Side-chain substitutions in a nanobody against a DUF4399 protein

The target is a DUF4399 domain-containing protein from Gemmatimonadota. The site in question is mostly loop, with a short piece of strand alongside.

Target sequence: MNNSRKLSLAVLTIALLACGDTPLAETDADPASDAPIGTVTITQPATGSQVMGGNVTMSLQVAGFPIVPAGDMTSGTGHHHLYLDADLTGVGEPVPTIPGSIIHMGDGSSEYTFEGVAPGEHRLIAVVADGIHIPLQPWIVDTVTFTVN

Starting nanobody sequence: EVQLVESGGGVVQPGRSLRLSCAASGFYFRYYAMHWVRQAPGKGLEWIGNIYANSEANYNPSLKSLVTISRDDSTNTLYLQMNSLRAEDTAIYYCARAFYFDDHHPEKPDLDSWGKGTLVTVSS

Modelled complex:
């Protein structure tokens, strides 16, 4: 029988880690600045561009801060999230996972390919969020529109 | 504080059906993927399936014909329907909240919050 394919269990029990010892009060926030710690840019596809076929590769670039994997709560860092044809969640609300639409790039990568994207106009939002998927504030976000033929 | 409380377990005869519930509180339930996992006596954990925020569900292939996962975001409740229960379905059944590190590997989430489980005993 099968199978359940013995699930690897160590990951399932770890959850309660320890994230509590980062001293957020020691971040170097300038009291006179409400600016985001940096920027994100969707470098592909370009706004207004045409993409042939249903596989759409997105490329992202940041400036001003490092990308780290999900789970890392180091102040001033984050990882990429993509919203294809979906609206941002609210301030303080986590980015959900919705296959084909709302994507966590938690390994710290800066490229992702959506497959099977329908013909027509699409909107992509890129958002940087912290290690528990809460979007950084002020928002580090970029938006493009493109057409699939 | 994140809390997950399973209910609906008990002793049932083989061939019968059972629905388990998981009441969630302390977080924005509607934005999280949720999972069911079970552990039979003396065995390791076995993944049953998940359900994403858009209500798409995925199942362990070996259990796919026997189980259905659903969610009610208005009551913050996750459900597991089990049909045609067998003695080997005797287990503690846990619900868990998913923390997804990376959607290149959506089948390997970190389950960061767990309920205490509800025992199902299938006895002939």
């Amino acid at each position: 029988m099968n199978n359940s394919r013995k699930l690897s269990l160590a990951v399932l029990t770890i959850a309660l880690l320890a994230c509590g010892d980062t001293p957020l009060a020691e971040t170097d926030a300038d009291p006179a600045s409400d600016a985001p710690i940096g920027t994100v840019t969707i470098t592909q596809p370009a706004t207004g561009s045409q993409v042939m076929g249903g596989n759409v590769t997105m490329s992202l670039q940041v400036a001003g801060f490092p990308i780290v994997p999900a789970g890392d709560m180091t102040s001033g860092t984050g990882h990429h999230h993509l919203y294809l044809d979906a609206d941002l969640t609210g301030v303080g609300e986590p980015v959900p996972t919705i296959p084909g639409s709302i994507i966590h790039m938690g390994d710290g990568s800066s490229e992702y390919t959506f497959e099977g994207v329908a013909p027509g106009e699409h909107r992509l939002i890129a958002v940087v969020a912290d290690g528990i998927h809460i979007p950084l504030q002020p928002w580090i976000v970029d938006t493009v529109t493109f057409t699939v033929n | 504080e994140v809390q997950l409380v399973e209910s609906g377990g008990g002793v049932v005869q083989p061939g019968r059906s059972l629905r388990l519930s998981c009441a969630a509180s302390g977080f924005y339930f509607r934005y999280y993927a949720m999972h069911w996992v079970r552990q039979a006596p003396g065995k390791g954990l076995e993944w049953i399936g998940n359900i994403y925020a858009n209500s798409e569900a995925n199942y362990n292939p070996s259990l796919k014909s026997l189980v259905t996962i659903s969610r009610d975001d208005s009551t913050n409740t996750l459900y597991l329907q089990m049909n045609s229960l067998r003695a080997e379905d005797t287990a503690i059944y846990y619900c868990a909240r998913a923390f997804y590190f990376d959607d290149h590997h959506p089948e390997k989430p970190d389950l960061d919050s767990w309920g205490k489980g509800t025992l199902v005993t299938v006895s002939s």

Numbering runs sequentially along each chain, without an antibody scheme. Of the nanobody's binding loops, CDR1 initially faces target Glu93 to Pro96, and CDR2 faces Thr97 to Pro99. CDR3 reaches target Ala70, Gly71, Tyr112, Gly131 to His133 and much of Ile103 to Asp107. All structures here are models, and the effects on binding are estimates that no experiment has tested. Each design is compared with the parent sequence, meaning the best one so far.

The first design, Y32P+D112Q, is predicted to bind more weakly. Binder Tyr32 rests against target Pro94 in the parent sequence, while binder Asp112 has no lasting partner. Proline removes the aromatic ring and may distort CDR1, but the variant's placement is too uncertain to confirm this.

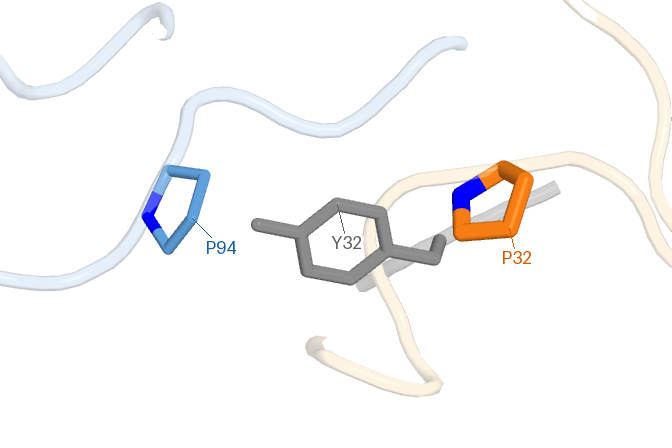
Y32P beside target Pro94, with the old side chain gray, the new one orange and the target blue. Here and below, any dashes link polar atoms that lie close in one sampled model; the description keeps to bonds found in a majority of the models.

F101Y+P109V is predicted to bind more tightly. The nanobody shifts, and its ring at 101, now bearing a hydroxyl, moves from target Ala70 to Thr97, while binder Ala53 meets target Ile98. Position 109 has no consistent contact as proline or valine. Either substitution could be responsible, and both enter the parent sequence.

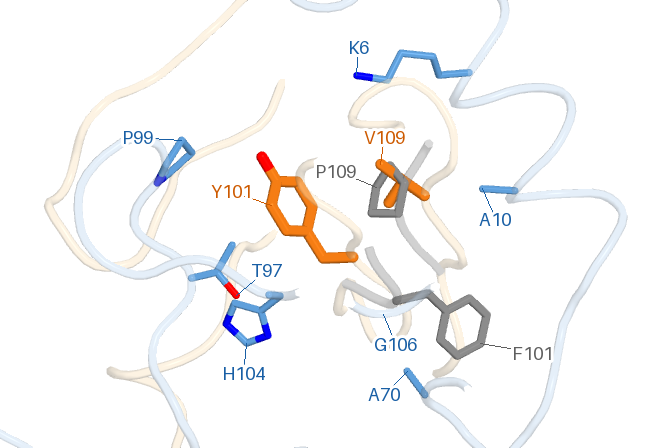
F101Y+P109V, with target residues including Ala70, Thr97, Pro99 and His104.

With A33E, the nanobody is predicted to bind more tightly again, and the substitution is kept. Binder Ala33 sits against target Thr97, whereas Glu33 only grazes it. The binder also moves, separating its Ala53 from target Ile98. These contacts do not explain the gain.

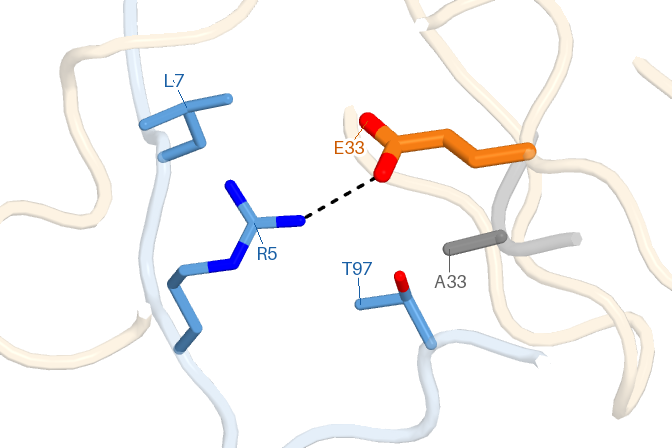
A33E with target Arg5, Leu7 and Thr97.

R30W+Y100F is predicted to bind much more tightly and becomes the parent sequence. Binder Arg30 had formed a salt bridge with target Glu93, and Trp30 finds no stable partner. Binder Phe100 retains the tyrosine's contacts with target Thr97 and His104 and its backbone hydrogen bond to His133, and adds Pro99, a nonpolar neighbor that may suit a ring without a hydroxyl.

As the nanobody resettles, its Tyr31 and Ala53 form backbone-to-backbone hydrogen bonds with target Thr97, and its Glu33 closes against the same residue. This arrangement around Thr97 may outweigh the hydrogen bonds lost from binder Asp102 to target Gly106 and Asp107, and from binder His104 to target Ser109. Neither substitution can be credited alone.

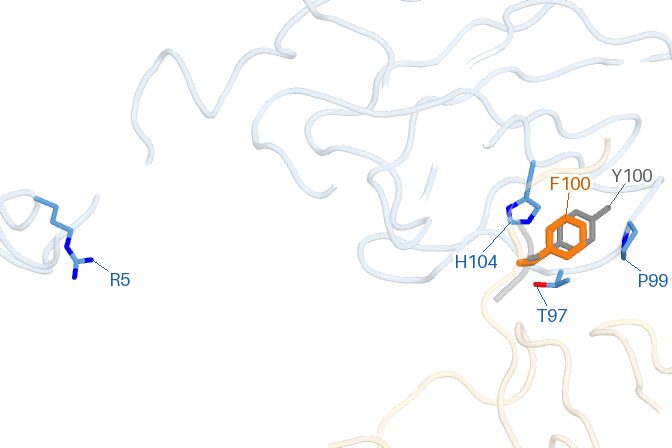
Y100F with target Arg5, Thr97, Pro99 and His104.

For Y28F+P106M, the prediction is much weaker binding. In the parent sequence, binder Tyr28 lies against target Glu93 and Pro94, and binder Pro106 just brushes target Pro99. The variant cannot be placed reliably, so the cost could come from the missing hydroxyl, a more flexible CDR3, or both.

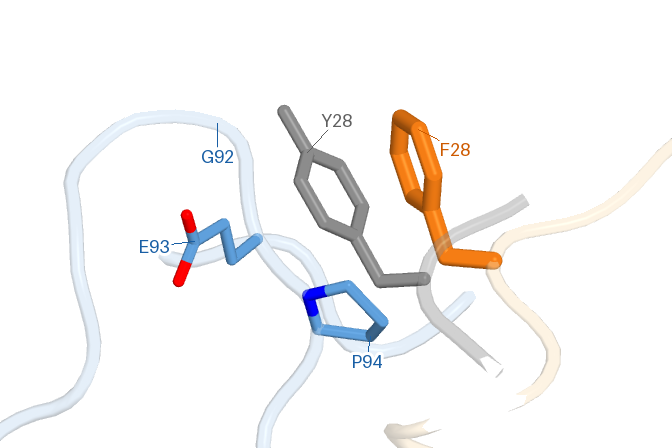
Y28F beside target Gly92, Glu93 and Pro94.

D103F+H104R is also predicted to bind far more weakly. Binder Asp103 hydrogen-bonds to the target backbone at Gly100 and His104. Phenylalanine keeps the main-chain link to target His104 and touches Ile103, Met105 and Tyr112, but its ring cannot replace the aspartate's polar bonds. Binder Arg104 makes a salt bridge with target Asp107 while leaving Tyr112, and the arrangement around Thr97 is lost. The new nonpolar and charged contacts apparently do not compensate.

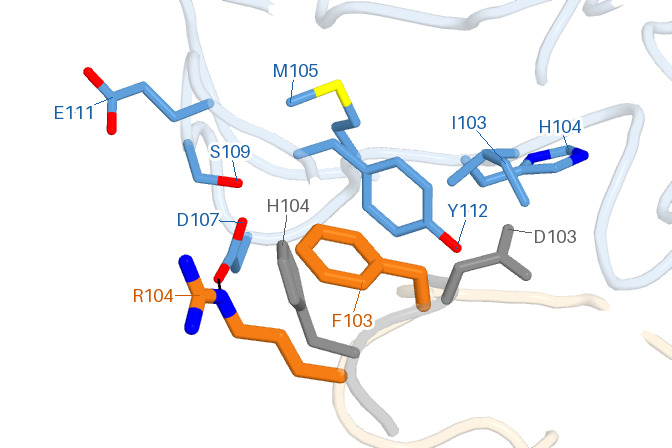
D103F+H104R, with target residues including Ile103, Met105, Asp107 and Tyr112.

Combining F100Y+D103G gives a design predicted to bind much more weakly. Binder Tyr100 loses touch with target Pro99, and Gly103, having no side chain, retains only the main-chain bond to target His104. The arrangement around target Thr97 comes apart too. New hydrogen bonds from binder His104 to target Ser109 and Glu111 seem insufficient to offset this.

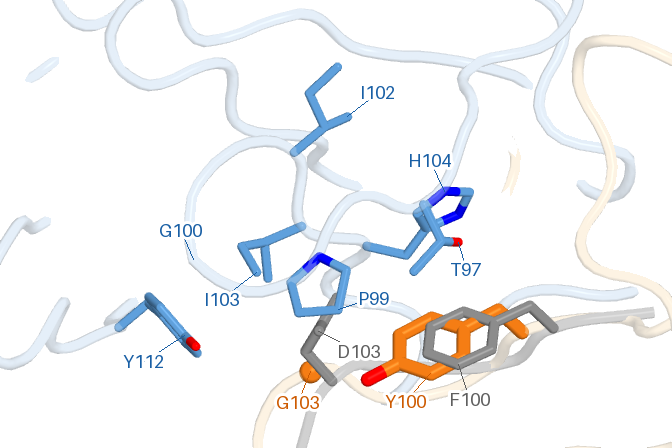
F100Y+D103G, with target residues including Thr97, Pro99, Gly100 and His104.

E33N+Y52L is predicted to bind far more weakly. Binder Glu33 and Tyr52 contact target Thr97 and Pro99, respectively, in the parent sequence. Leucine lacks the flat aromatic face that often suits a proline, which may matter, but the variant has no dependable model and the substitutions are not separated.

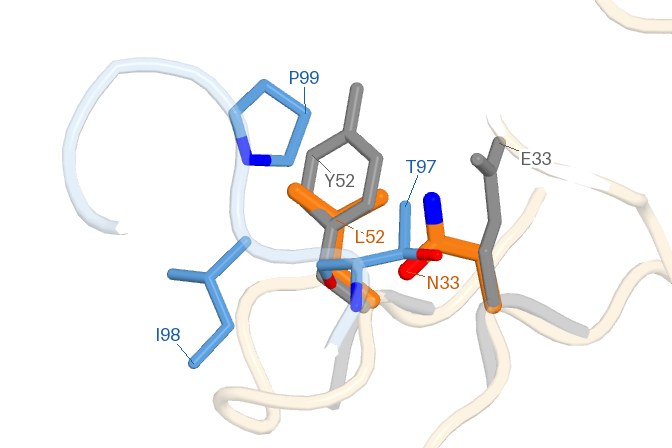
E33N+Y52L laid onto the parent's pose, with target Thr97, Ile98 and Pro99.

F100Y+V109P restores two starting residues and is predicted to bind much more weakly. It returns a hydroxyl to the ring lying against target Thr97, Pro99 and His104, and a proline to a CDR3 position with no regular target contact. The new contacts are uncertain, so either ring fit or loop shape could be involved.

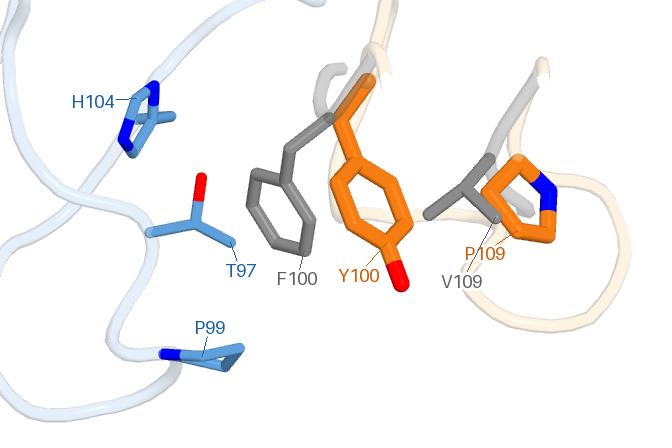
F100Y+V109P laid onto the parent's pose, with target Thr97, Pro99 and His104.

Much weaker binding is predicted for A53Q+D103Q. Binder Ala53 sits against target Ile98 while bonding to the Thr97 backbone, and binder Asp103 bonds to the backbone farther along that loop. Glutamine may be too long for such close approaches, although no trustworthy pose emerges to show it.

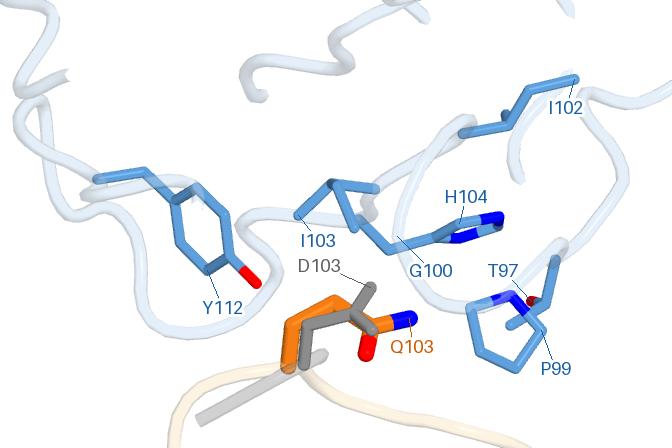
D103Q, with target residues including Pro99, Gly100, Ile103 and His104.

On its own, N58E is predicted to bind far more weakly. Neither asparagine nor glutamate here holds a contact with the target. Elsewhere, binder Phe100 parts from target Pro99, and binder His104 gains a hydrogen bond to target Ser109. The added charge may act indirectly, but the contacts leave the size of the loss unexplained.

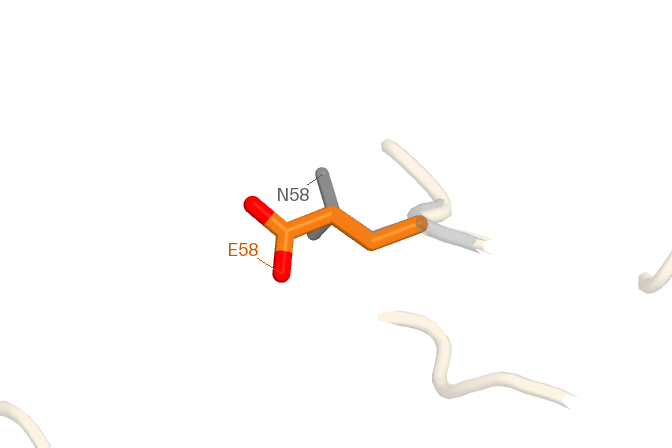
N58E, with the parent binder laid onto the new pose and no target residue near enough to draw.

The P106R design is predicted to bind much more weakly. Binder Pro106 makes only glancing contact with target Pro99, and the arginine variant has no well-defined placement. Because proline restricts the backbone, its value may lie in shaping CDR3, which would also fit the earlier methionine design.

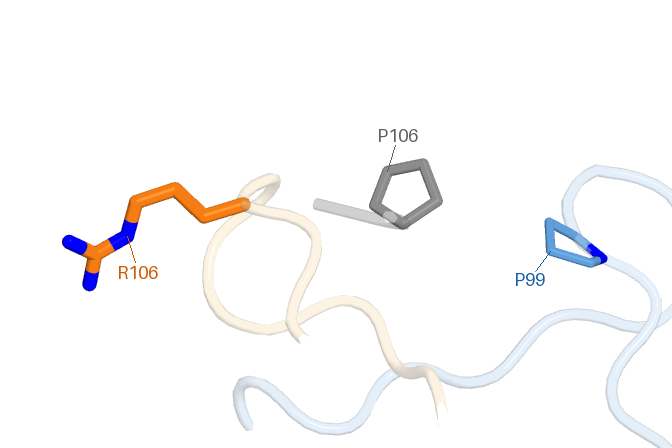
P106R laid onto the parent's pose, near target Pro99.

With Y31R+Y32V, predicted binding is far weaker. Binder Tyr31 covers target Thr89, Glu93, Pro94 and Pro96 and hydrogen-bonds to Glu93, while binder Tyr32 also leans on Pro94. Arginine could in principle pair with the glutamate, but the model is too uncertain to assign contacts. Losing both rings plausibly leaves the prolines poorly covered.

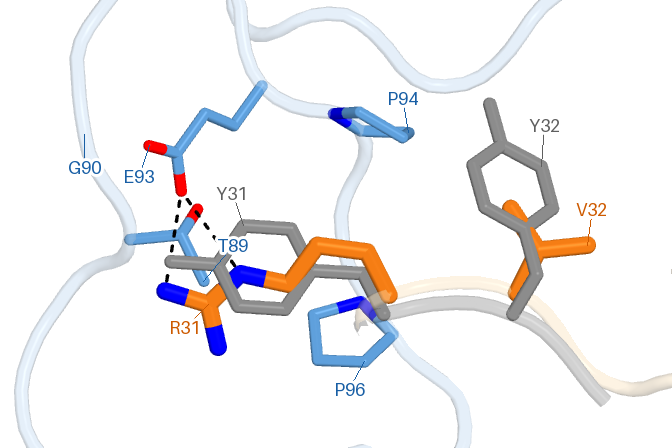
Y31R+Y32V, with target residues including Thr89, Glu93, Pro94 and Pro96.

H104R, now alone, is predicted to bind much more weakly. Binder His104 hydrogen-bonds to target Asp107 and lies against Tyr112. Arginine keeps the Tyr112 contact, forms a salt bridge with Asp107 and bonds to target Ser109. Yet the arrangement around target Thr97 disappears, as it does with D103F+H104R. The longer side chain may gain local contacts at the expense of the overall fit.

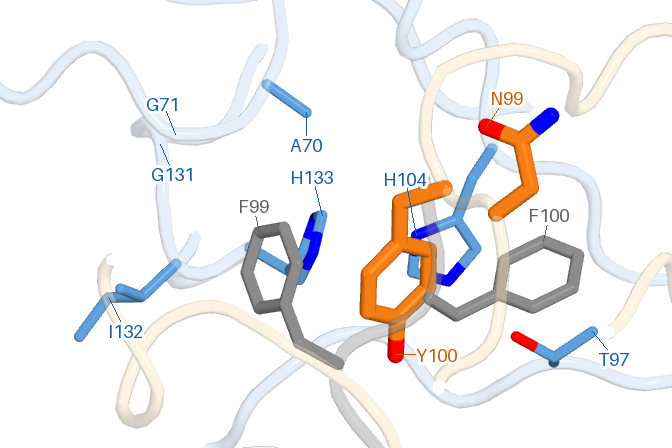
H104R is followed in the next close-up.



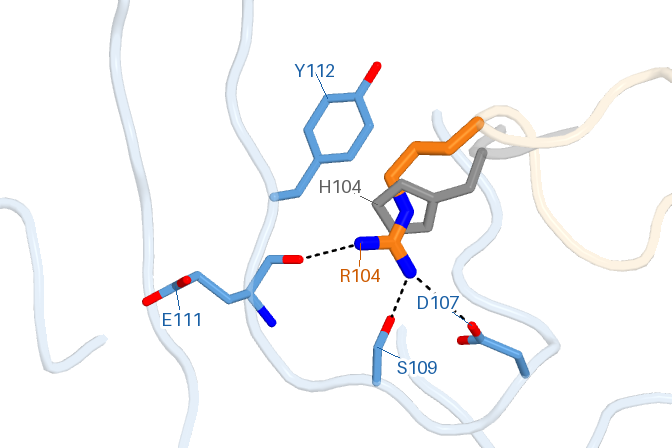
Y32L



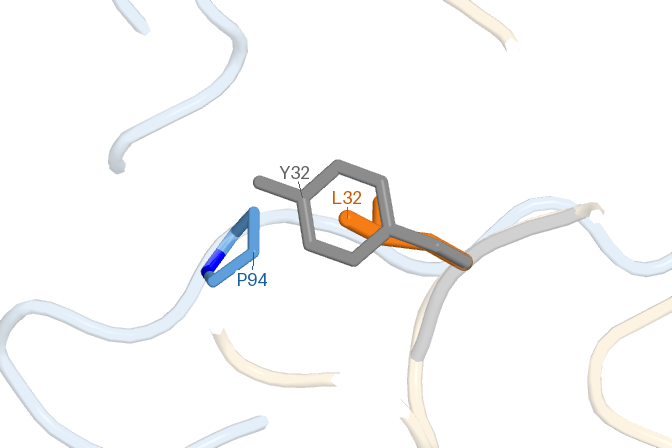

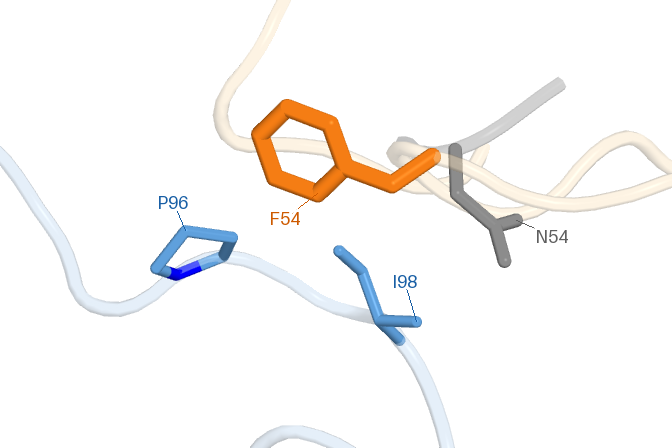

EVQLVESGGGVVQPGRSLRLSCAASGFYFWYYEMHWVRQAPGKGLEWIGNIYANSEANYNPSLKSLVTISRDDSTNTLYLQMNSLRAEDTAIYYCARAFFYDDHHPEKVDLDSWGKGTLVTVSS

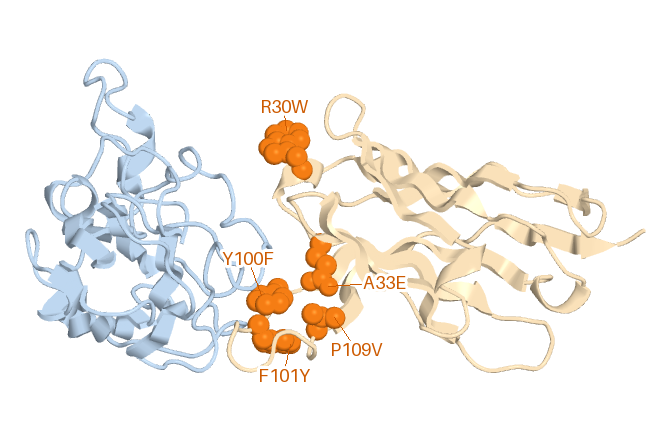